# Nanobody mutations at the surface of a Streptosporangiaceae sensor histidine kinase

The target was a sensor histidine kinase from Streptosporangiaceae, possibly a single domain of it.

Target sequence: LAPQPCLARLDDLVDQMRAAGLDVRLNVEGEPVPLPAGLDLSAYRIVQEALANTLRHAGPTGVGVTIAYRPRVLSLEILDQGPRVGRTGHGGGAGHGLIGMRERVALFQGRLSTGPLPGGGYGVRVTLPLAARVRPGEVVT

Starting nanobody binder, numbered sequentially along the chain: QVQLVESGGGLVQAGGSLRLSCAASGFTSDALFMAWYRQAPGKEREWVAAIFYYIGYTKYADSVKGRFTISRDNAKNTVYLQMNSLKPEDTAVYYCYVNDGGEYWGQGTQVTVSA

Folding the sequences together gives this model.
């Protein structure tokens, strides 16, 4: 279990993406709670795929990542600034990353909202339902 | 259901300032972004500014950069547009907009900037 990606390792992912040219800002809201291991991995992969899509389609640019822990949902938001010059990215539609992202979200009965942003850039917002309650001290990895 | 109520519009002389507010009621926890649009007489509605759930990500139309500031107060579900150094060409009806997978528009508030 030791090498499994999880949200606790997002800093490593962010460092990799910064080395690749993204100006990544990571914000965590709410009190982090233990997550089921499958949901934790899927949330990590969603962030990873969204950042990879930014780099592939917009190139080096600014991107904000927000992880919000709410009582009954985990929210992920990834918003990029789009290409610096006046042209749009050339990704050719949804691509494999969005298909995989949609499938991951569906596994947990979540909601995915994506699209171009006003003034340029692309947005991804995901909500993943959480179990109603996790007992204090219970490990969910 | 989500409802958006704008306030703060009015008449102001060129060089003056106004602060618009948009109070959201209902539920917007899934919002992708909140924005201000405006529509001048005889023109199409145009985007002015946007703010995303992620703190620190704001965007502005070139025509308002450096003069307008968008902000929000999550505790009050309210988005603001601080408009400084107003010009006659800023005269328009200003609309609050929220995208949370659906689109929601306010009723608009008139801003008139006299020479």
């Amino acid at each position: 279990l030791a090498p499994q990606p999880c949200l606790a390792r997002l800093d490593d992912l962010v460092d990799q993406m910064r080395a690749a040219g993204l100006d990544v800002r990571l914000n965590v809201e709410g009190e982090p709670v233990p997550l089921p291991a499958g949901l934790d991995l899927s949330a990590y992969r969603i962030v990873q795929e969204a950042l990879a899509n930014t780099l592939r389609h917009a190139g080096p640019t600014g991107v904000g990542v927000t992880i919000a822990y709410r009582p009954r949902v985990l929210s992920l938001e990834i918003l990029d600034q789009g290409p610096r010059v006046g042209r749009t990215g050339h990704g050719g539609g949804a691509g494999h990353g969005l298909i995989g992202m949609r499938e991951r979200v569906a596994l947990f009965q979540g909601r995915l909202s994506t699209g171009p942003l006003p003034g340029g850039g692309y947005g991804v917002r995901v909500t993943l339902p959480l179990a109603a309650r996790v007992r204090p001290g219970e490990v969910v990895t | 259901q989500v409802q958006l109520v704008e306030s703060g519009g009015g008449l102001v002389q060129a060089g003056g300032s106004l602060r618009l507010s948009c109070a959201a009621s209902g539920f917007t926890s899934d919002a992708l972004f909140m924005a201000w649009y405006r529509q001048a007489p005889g023109k199409e509605r145009e985007w002015v500014a946007a703010i995303f759930y992620y703190i620190g990500y704001t965007k502005y139309a070139d025509s308002v950069k450096g003069r307008f500031t968008i902000s929000r107060d999550n505790a009050k579900n309210t988005v603001y547009l601080q408009m400084n150094s107003l010009k006659p060409e800023d005269t328009a009806v200003y609309y609050c907009y929220v995208n949370d997978g659906g689109e929601y528009w306010g009723q608009g508030t008139q801003v008139t900037v006299s020479a």

All structures and binding outcomes were computed, and none was measured.

## CDR2 and the target's Leu79 and Leu117

Trial 1 combined F33V, F52W, Y53D and Y57V, and in prediction the variant looked like a worse binder than the parent sequence, the best design so far. Binder Phe33 in CDR1 had packed against target Leu117 and Pro118, and binder Phe52 in CDR2 against target Leu79 and Leu117. The two CDR2 tyrosines had only grazed the target. The variant could not be placed reliably, and no single mutation could be blamed.

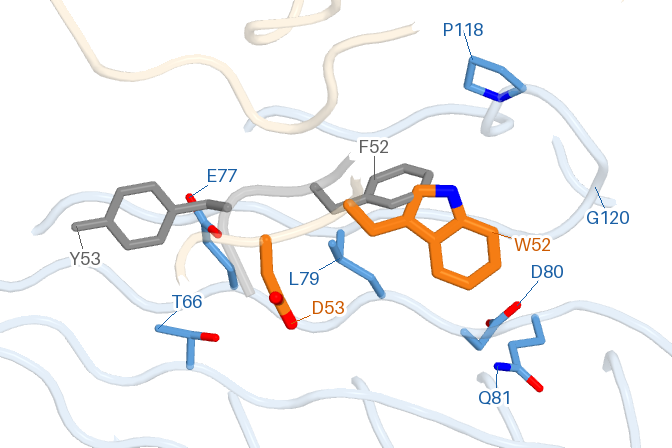
F52W and Y53D near target Glu77, Leu79 and Pro118, with old side chains in gray, new ones in orange and target residues in blue. Each close-up shows one of several predicted models, with close polar atoms joined by dashes; some don't hold up in repeat predictions, and the text doesn't count them.

Trial 2 tested F52I alone, and the predicted interaction with the target suffered. No dependable binding position emerged. Isoleucine is hydrophobic but shorter than phenylalanine, so in this setting it may have fallen short of the target's two leucines.

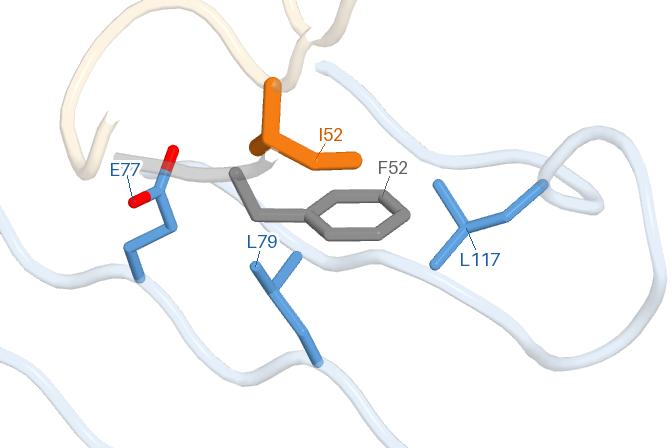
F52I with target Glu77, Leu79 and Leu117.

Trial 3 made F52V, and in silico affinity declined relative to the parent sequence. Valine is smaller still, and the complex was again uncertain. With the surrounding loops unchanged, hydrophobicity alone seemed insufficient to replace the ring.

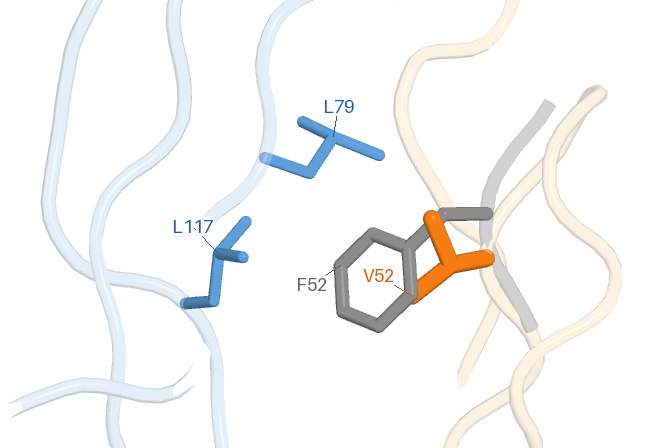
F52V with target Leu79 and Leu117.

## The CDR loops along the target's strands

Trial 4 introduced G101L in CDR3, which on this prediction would make binding weaker. Binder Gly101 had only brushed target Ser113, and the variant had no well-defined pose. A hydrophobic side chain was probably a poor match for the polar surface around target Arg111 and Ser113.

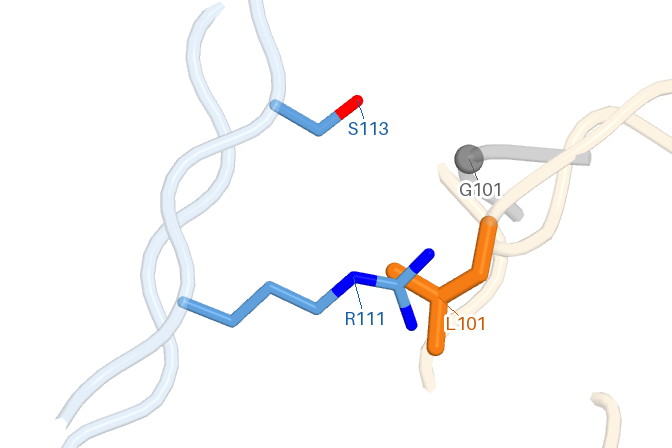
G101L, laid onto the earlier design's pose, with target Arg111 and Ser113.

In trial 5, F33L, F52A, I55R and Y57L were applied together, and binding was predicted to go down. Binder Ile55 and Tyr57 had made only marginal contacts, whereas the two phenylalanines had covered target Leu79, Leu117 and Pro118. Reduced hydrophobic packing was a plausible cause, but no reliable complex was available to confirm it.

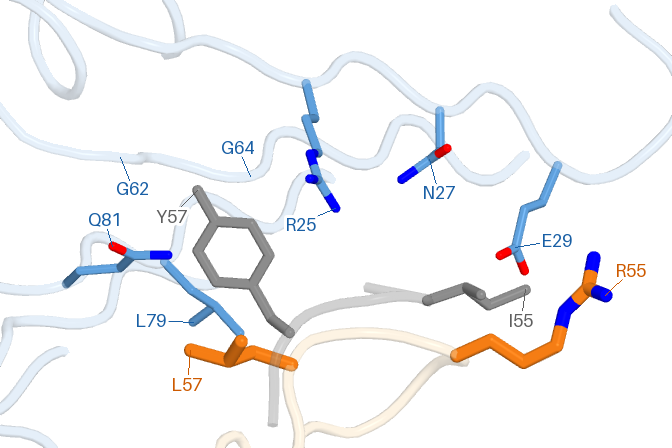
I55R and Y57L near target Arg25, Asn27, Glu29, Leu79 and Gln81.

Trial 6 combined A31D, G56E, Y57V and G102Q, and the modelled variant looked like a poorer binder than the parent sequence. The backbone of binder Ala31 in CDR1 had hydrogen-bonded to target Arg125, while Tyr57 had little contact and neither glycine had a steady one. The variant's placement was unresolved, and the four effects could not be separated.

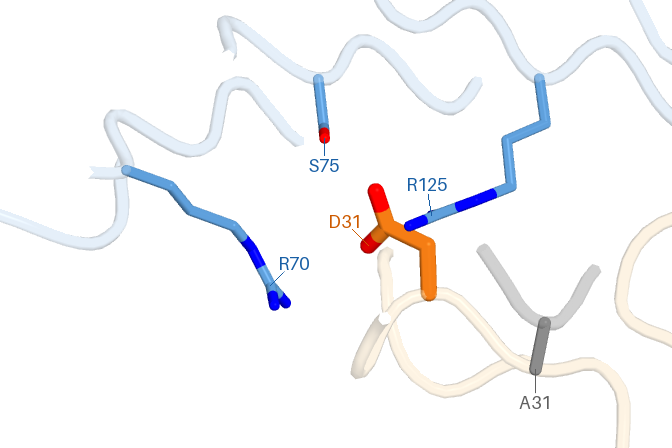
A31D, laid onto the earlier design's pose, with target Arg70, Ser75 and Arg125.

Trial 7 tested A31N, and the computed interaction suffered, with no trustworthy pose. Asparagine retains the backbone atoms that had bonded to target Arg125, so its larger side chain may instead have crowded this close approach.

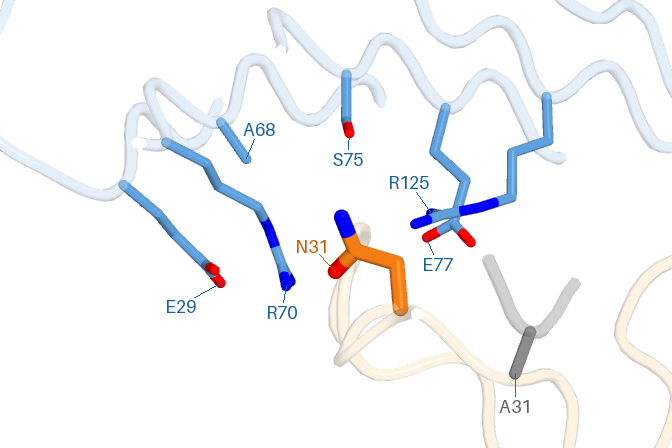
A31N, laid onto the earlier design's pose, near target Arg70, Ser75, Glu77 and Arg125.

Trial 8 made Y53T, and in silico affinity fell below that of the parent sequence. Binder Tyr53 had only skimmed target Glu77 and Arg125, yet the variant could not be positioned with confidence. Such light contacts did not explain the loss.

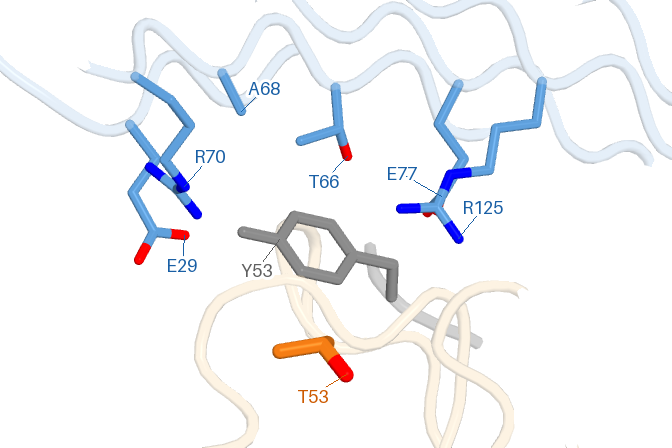
Y53T near target Thr66, Arg70, Glu77 and Arg125.

Trial 9 introduced K59Y in CDR2, which on this prediction would weaken binding. Binder Lys59 had hydrogen-bonded to the backbone of target Gly120, and the variant gave no settled complex. A flexible lysine can reach an exposed backbone carbonyl that a rigid tyrosine may miss.

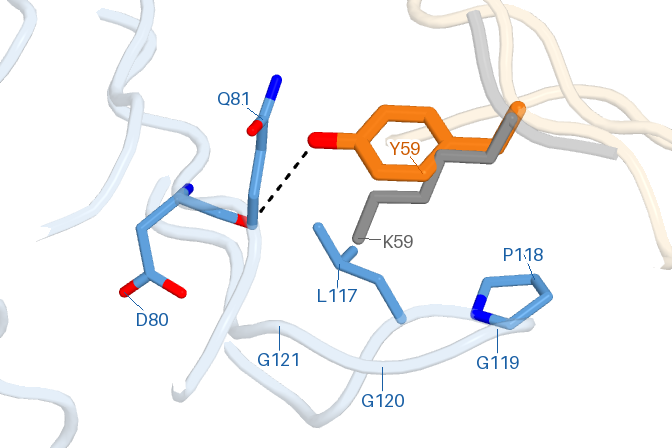
K59Y near target Pro118, Gly119 and Gly120.

## The polar patches around target Glu77 and Arg111

In trial 10, Y54S was applied to CDR2, and binding was predicted to go up sharply. Binder Tyr54 had made only glancing contact with target Thr66 and Glu77. Ser54 hydrogen-bonded to both and packed against Thr66, while binder Leu32 gained contact with target Thr114. The short side chain probably let the loop approach these polar residues more closely. The variant became the parent sequence.

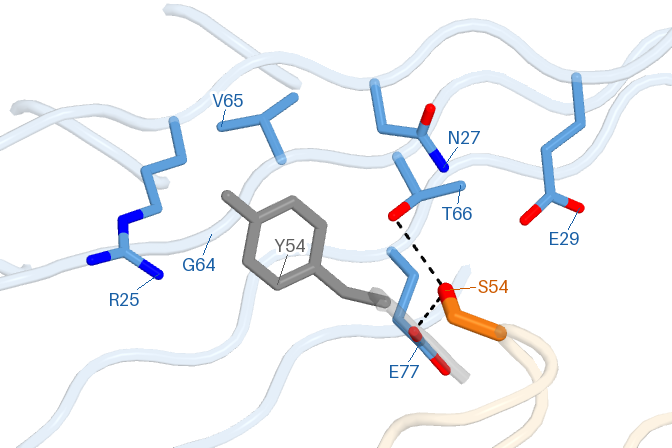
Y54S near target Thr66 and Glu77.

Trial 11 added G101E, and the modelled variant looked like a better binder than the parent sequence. Binder Gly101 had by then acquired a backbone hydrogen bond to target Ser113. Glu101 kept that bond, packed against and formed a salt bridge with target Arg111, and hydrogen-bonded to the backbone of target Leu112. A carboxylate apparently suited this basic, polar site, unlike the leucine tried in the earlier background.

Elsewhere, binder Asp100 gained a salt bridge to target Arg111, binder Asn99 bonded to the backbone of target Thr114, and binder Ala50 packed against target Pro118. The binder lost the packing of Ser54 on target Thr66 and of Tyr57 on target Leu79, as well as the backbone bond from Asp100 to target Ser113. G101E was carried forward with Y54S.

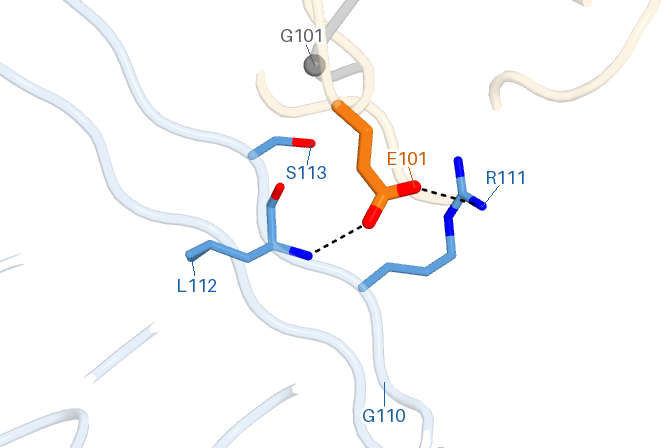
G101E with target Gly110, Arg111, Leu112 and Ser113.

## CDR1, CDR3 and the target's arginines

Trial 12 combined D30E, S54Y, I55T and N99D, and the predicted interaction suffered badly. Binder Asp30 had formed a salt bridge with target Arg111 and a backbone bond to target Arg125. Binder Ser54 and Asn99 had bonded to target Glu77 and Thr114, respectively, while Ile55 had little contact. No credible pose remained. Reversing Y54S likely contributed, although the other mutations could also have mattered.

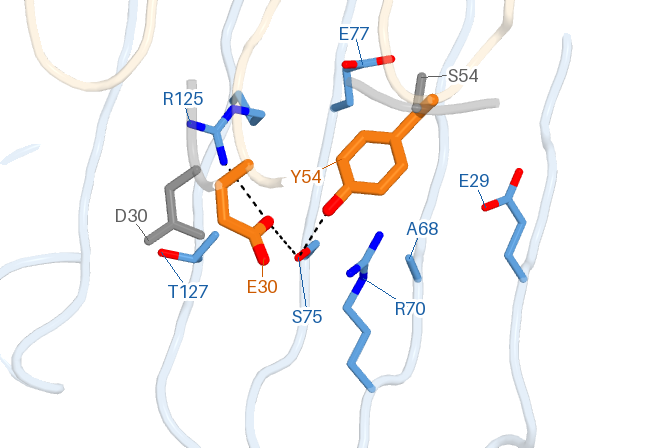
S54Y and D30E near target Arg70, Glu77, Arg125 and Thr127.

Trial 13 made L32M, F33L, F52A and E101Q, and in silico affinity dropped far below that of the parent sequence. Binder Leu32 had rested on target Ser113, Thr114, Gly123 and Arg125. The mutations altered that residue, shrank both phenylalanines over target Leu117 and removed the charge that paired binder Glu101 with target Arg111. Any of these might have left the complex as poorly defined as it was.

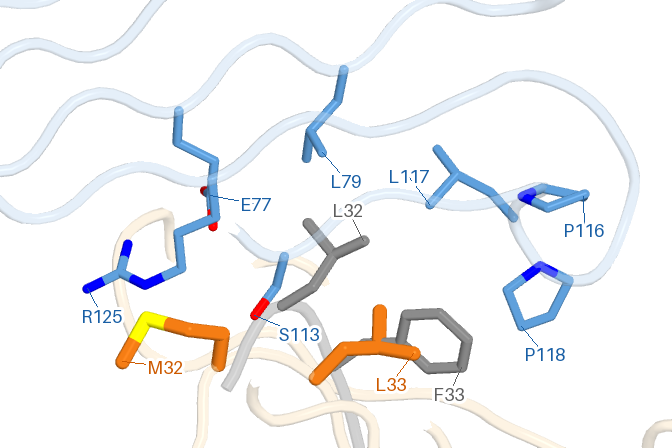
L32M and F33L, laid onto the earlier design's pose, near target Ser113, Leu117, Pro118 and Arg125.

Trial 14 tested A31D alone, which on this prediction would make binding much weaker. Binder Ala31 had still bonded to target Arg125 through its backbone, and the variant had no reliable placement despite bringing a negative charge near that arginine. Together with A31N, this suggested that the position had little room for a larger polar side chain.

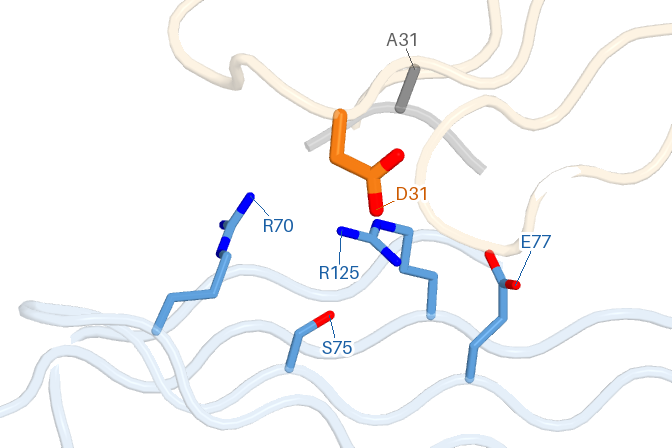
A31D, laid onto the earlier design's pose, with target Arg70, Ser75, Glu77 and Arg125.

In trial 15, F27L, Y53F, N99T and D100G were applied, and binding was predicted to go down steeply. Binder Phe27 had no steady contact, and Tyr53 had come to rest against target Arg125. In CDR3, Asn99 had bonded to the backbone of target Thr114, and Asp100 had paired with target Arg111. Losing those polar side chains was a possible cause, but the pose was uncertain and no mutation was isolated.

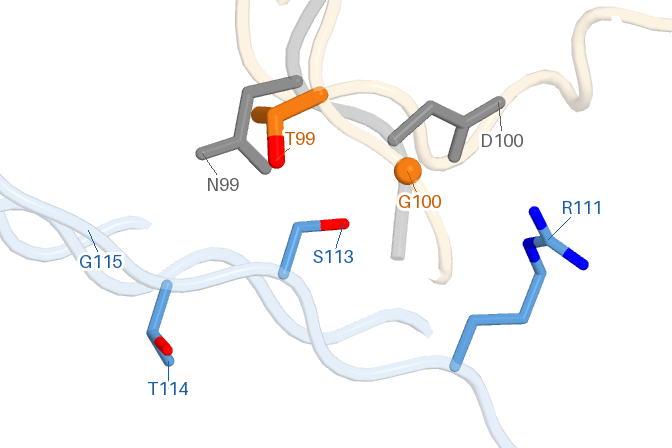
N99T and D100G, laid onto the earlier design's pose, with target Arg111, Ser113, Thr114 and Gly115.

## The hydrophobic surface around target Leu117 and Pro118

Trial 16 introduced F33K, and in prediction the variant looked like a far worse binder than the parent sequence. The ring of binder Phe33 had lain against target Leu117 and Pro118, and the variant found no convincing position. Burying a long, charged side chain against this nonpolar surface was probably costly.

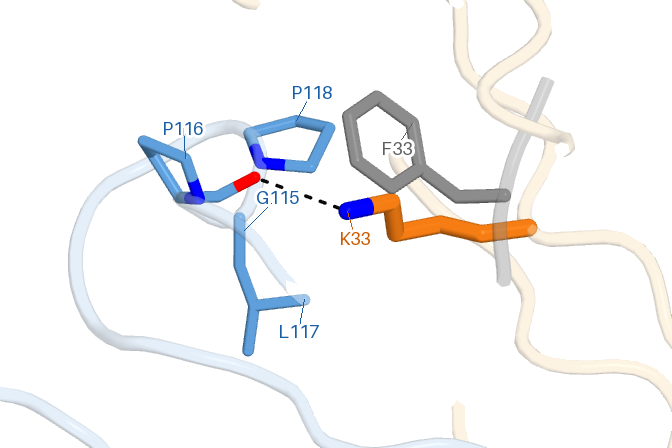
F33K with target Gly115, Pro116, Leu117 and Pro118.

Trial 17 tested F52I again, now alongside Ser54 and Glu101, and the computed interaction suffered. Binder Ile52 only grazed target Leu79 and Leu117, where phenylalanine had packed against both. Binder Leu32 gained contact with target Leu117 but lost it with target Arg125, and the backbone bond from binder Ala31 to that arginine disappeared. The shorter side chain seemed to leave a gap that the surrounding loops did not close.

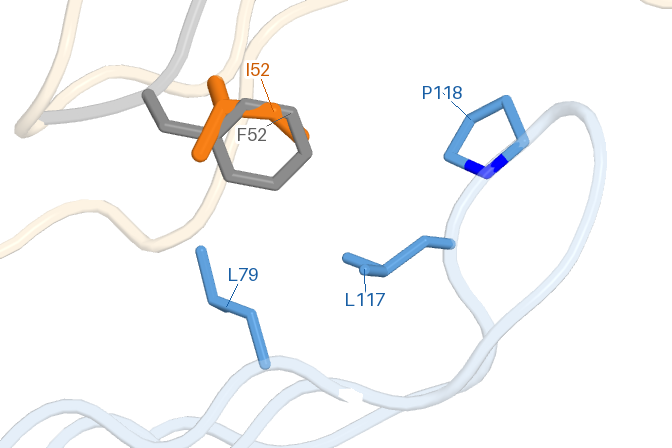
F52I with target Leu79, Leu117 and Pro118.

Trial 18 combined F33S, F52I, Y53G and I55G, and in silico affinity improved over the parent sequence. Binder Ser33 kept contact with target Pro118 but not Leu117, while binder Ile52 now packed against target Leu79, Leu117 and Pro118. Binder Gly53 gave up the tyrosine's packing on target Arg125, and both new glycines touched the target only lightly.

Binder Leu32 gained contact with target Leu117, binder Ala35 reached target Pro118, and binder Asp30 formed a salt bridge with target Arg125. Asp30 no longer packed against target Arg111, and binder Ala31 lost its backbone bond. Smaller neighbors may have let Ile52 settle onto a surface that it had fitted poorly alone, but the gain belonged to the combination. All four mutations were kept.

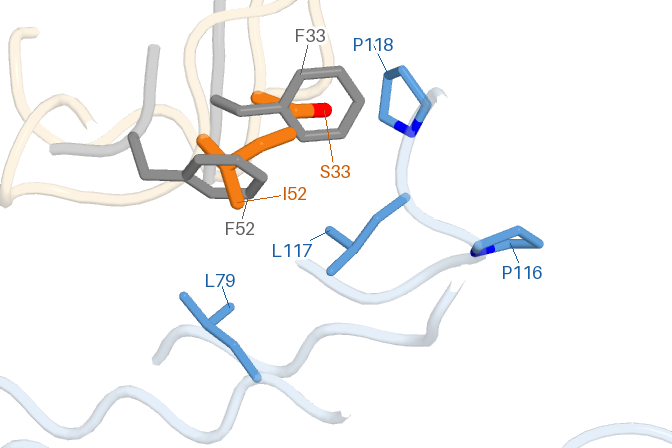
F52I and F33S with target Leu79, Pro116, Leu117 and Pro118.

## The complex as a whole

The best design carried F33S, F52I, Y53G, Y54S, I55G and G101E. It was predicted to bind far better than the starting nanobody, and its interface was modelled with confidence.

Final sequence: QVQLVESGGGLVQAGGSLRLSCAASGFTSDALSMAWYRQAPGKEREWVAAIIGSGGYTKYADSVKGRFTISRDNAKNTVYLQMNSLKPEDTAVYYCYVNDEGEYWGQGTQVTVSA

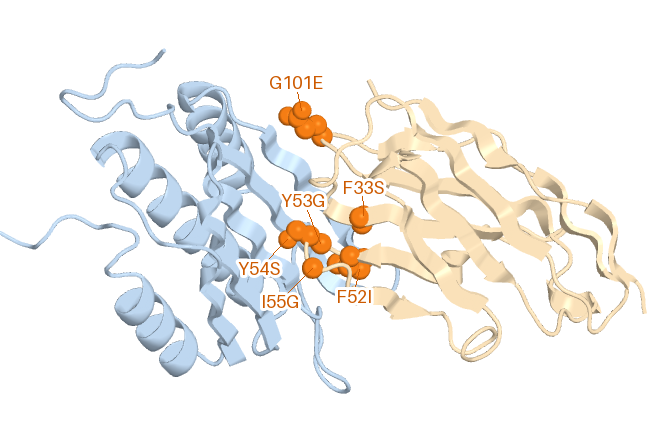
The whole final complex, with the target in pale blue, the binder in pale orange and side chains that differ from the start as orange spheres.

The predictions favored close nonpolar packing over target Leu79, Leu117 and Pro118. Binder Leu32 and Ile52 covered the leucines, while Ser33, Ala35, Trp47, Ala50 and Tyr97 joined Ile52 around the proline. Binder position 52 called for a hydrophobic side chain matched to its neighbors: phenylalanine in the original loops, or isoleucine when positions 33, 53 and 55 were also small.

Around that surface, the predictions favored acidic binder residues facing the target's arginines, with Asp30 at Arg70 and Arg125, and Asp100 and Glu101 at Arg111. They also favored a small polar residue at binder position 54, where serine finally bonded to target Glu77 through its backbone and also to target Arg125. Hydrogen bonds to the target's backbone completed the interface, from binder Lys59 to Pro118, Gly119 and Gly120, from Asn99 to Thr114, and from Glu101 to Leu112.

In the binder, the predictions disfavored asparagine or aspartate at 31, lysine at 33, threonine at 53, tyrosine at 54 or 59, leucine at 101, and shrinking Phe52 on its own.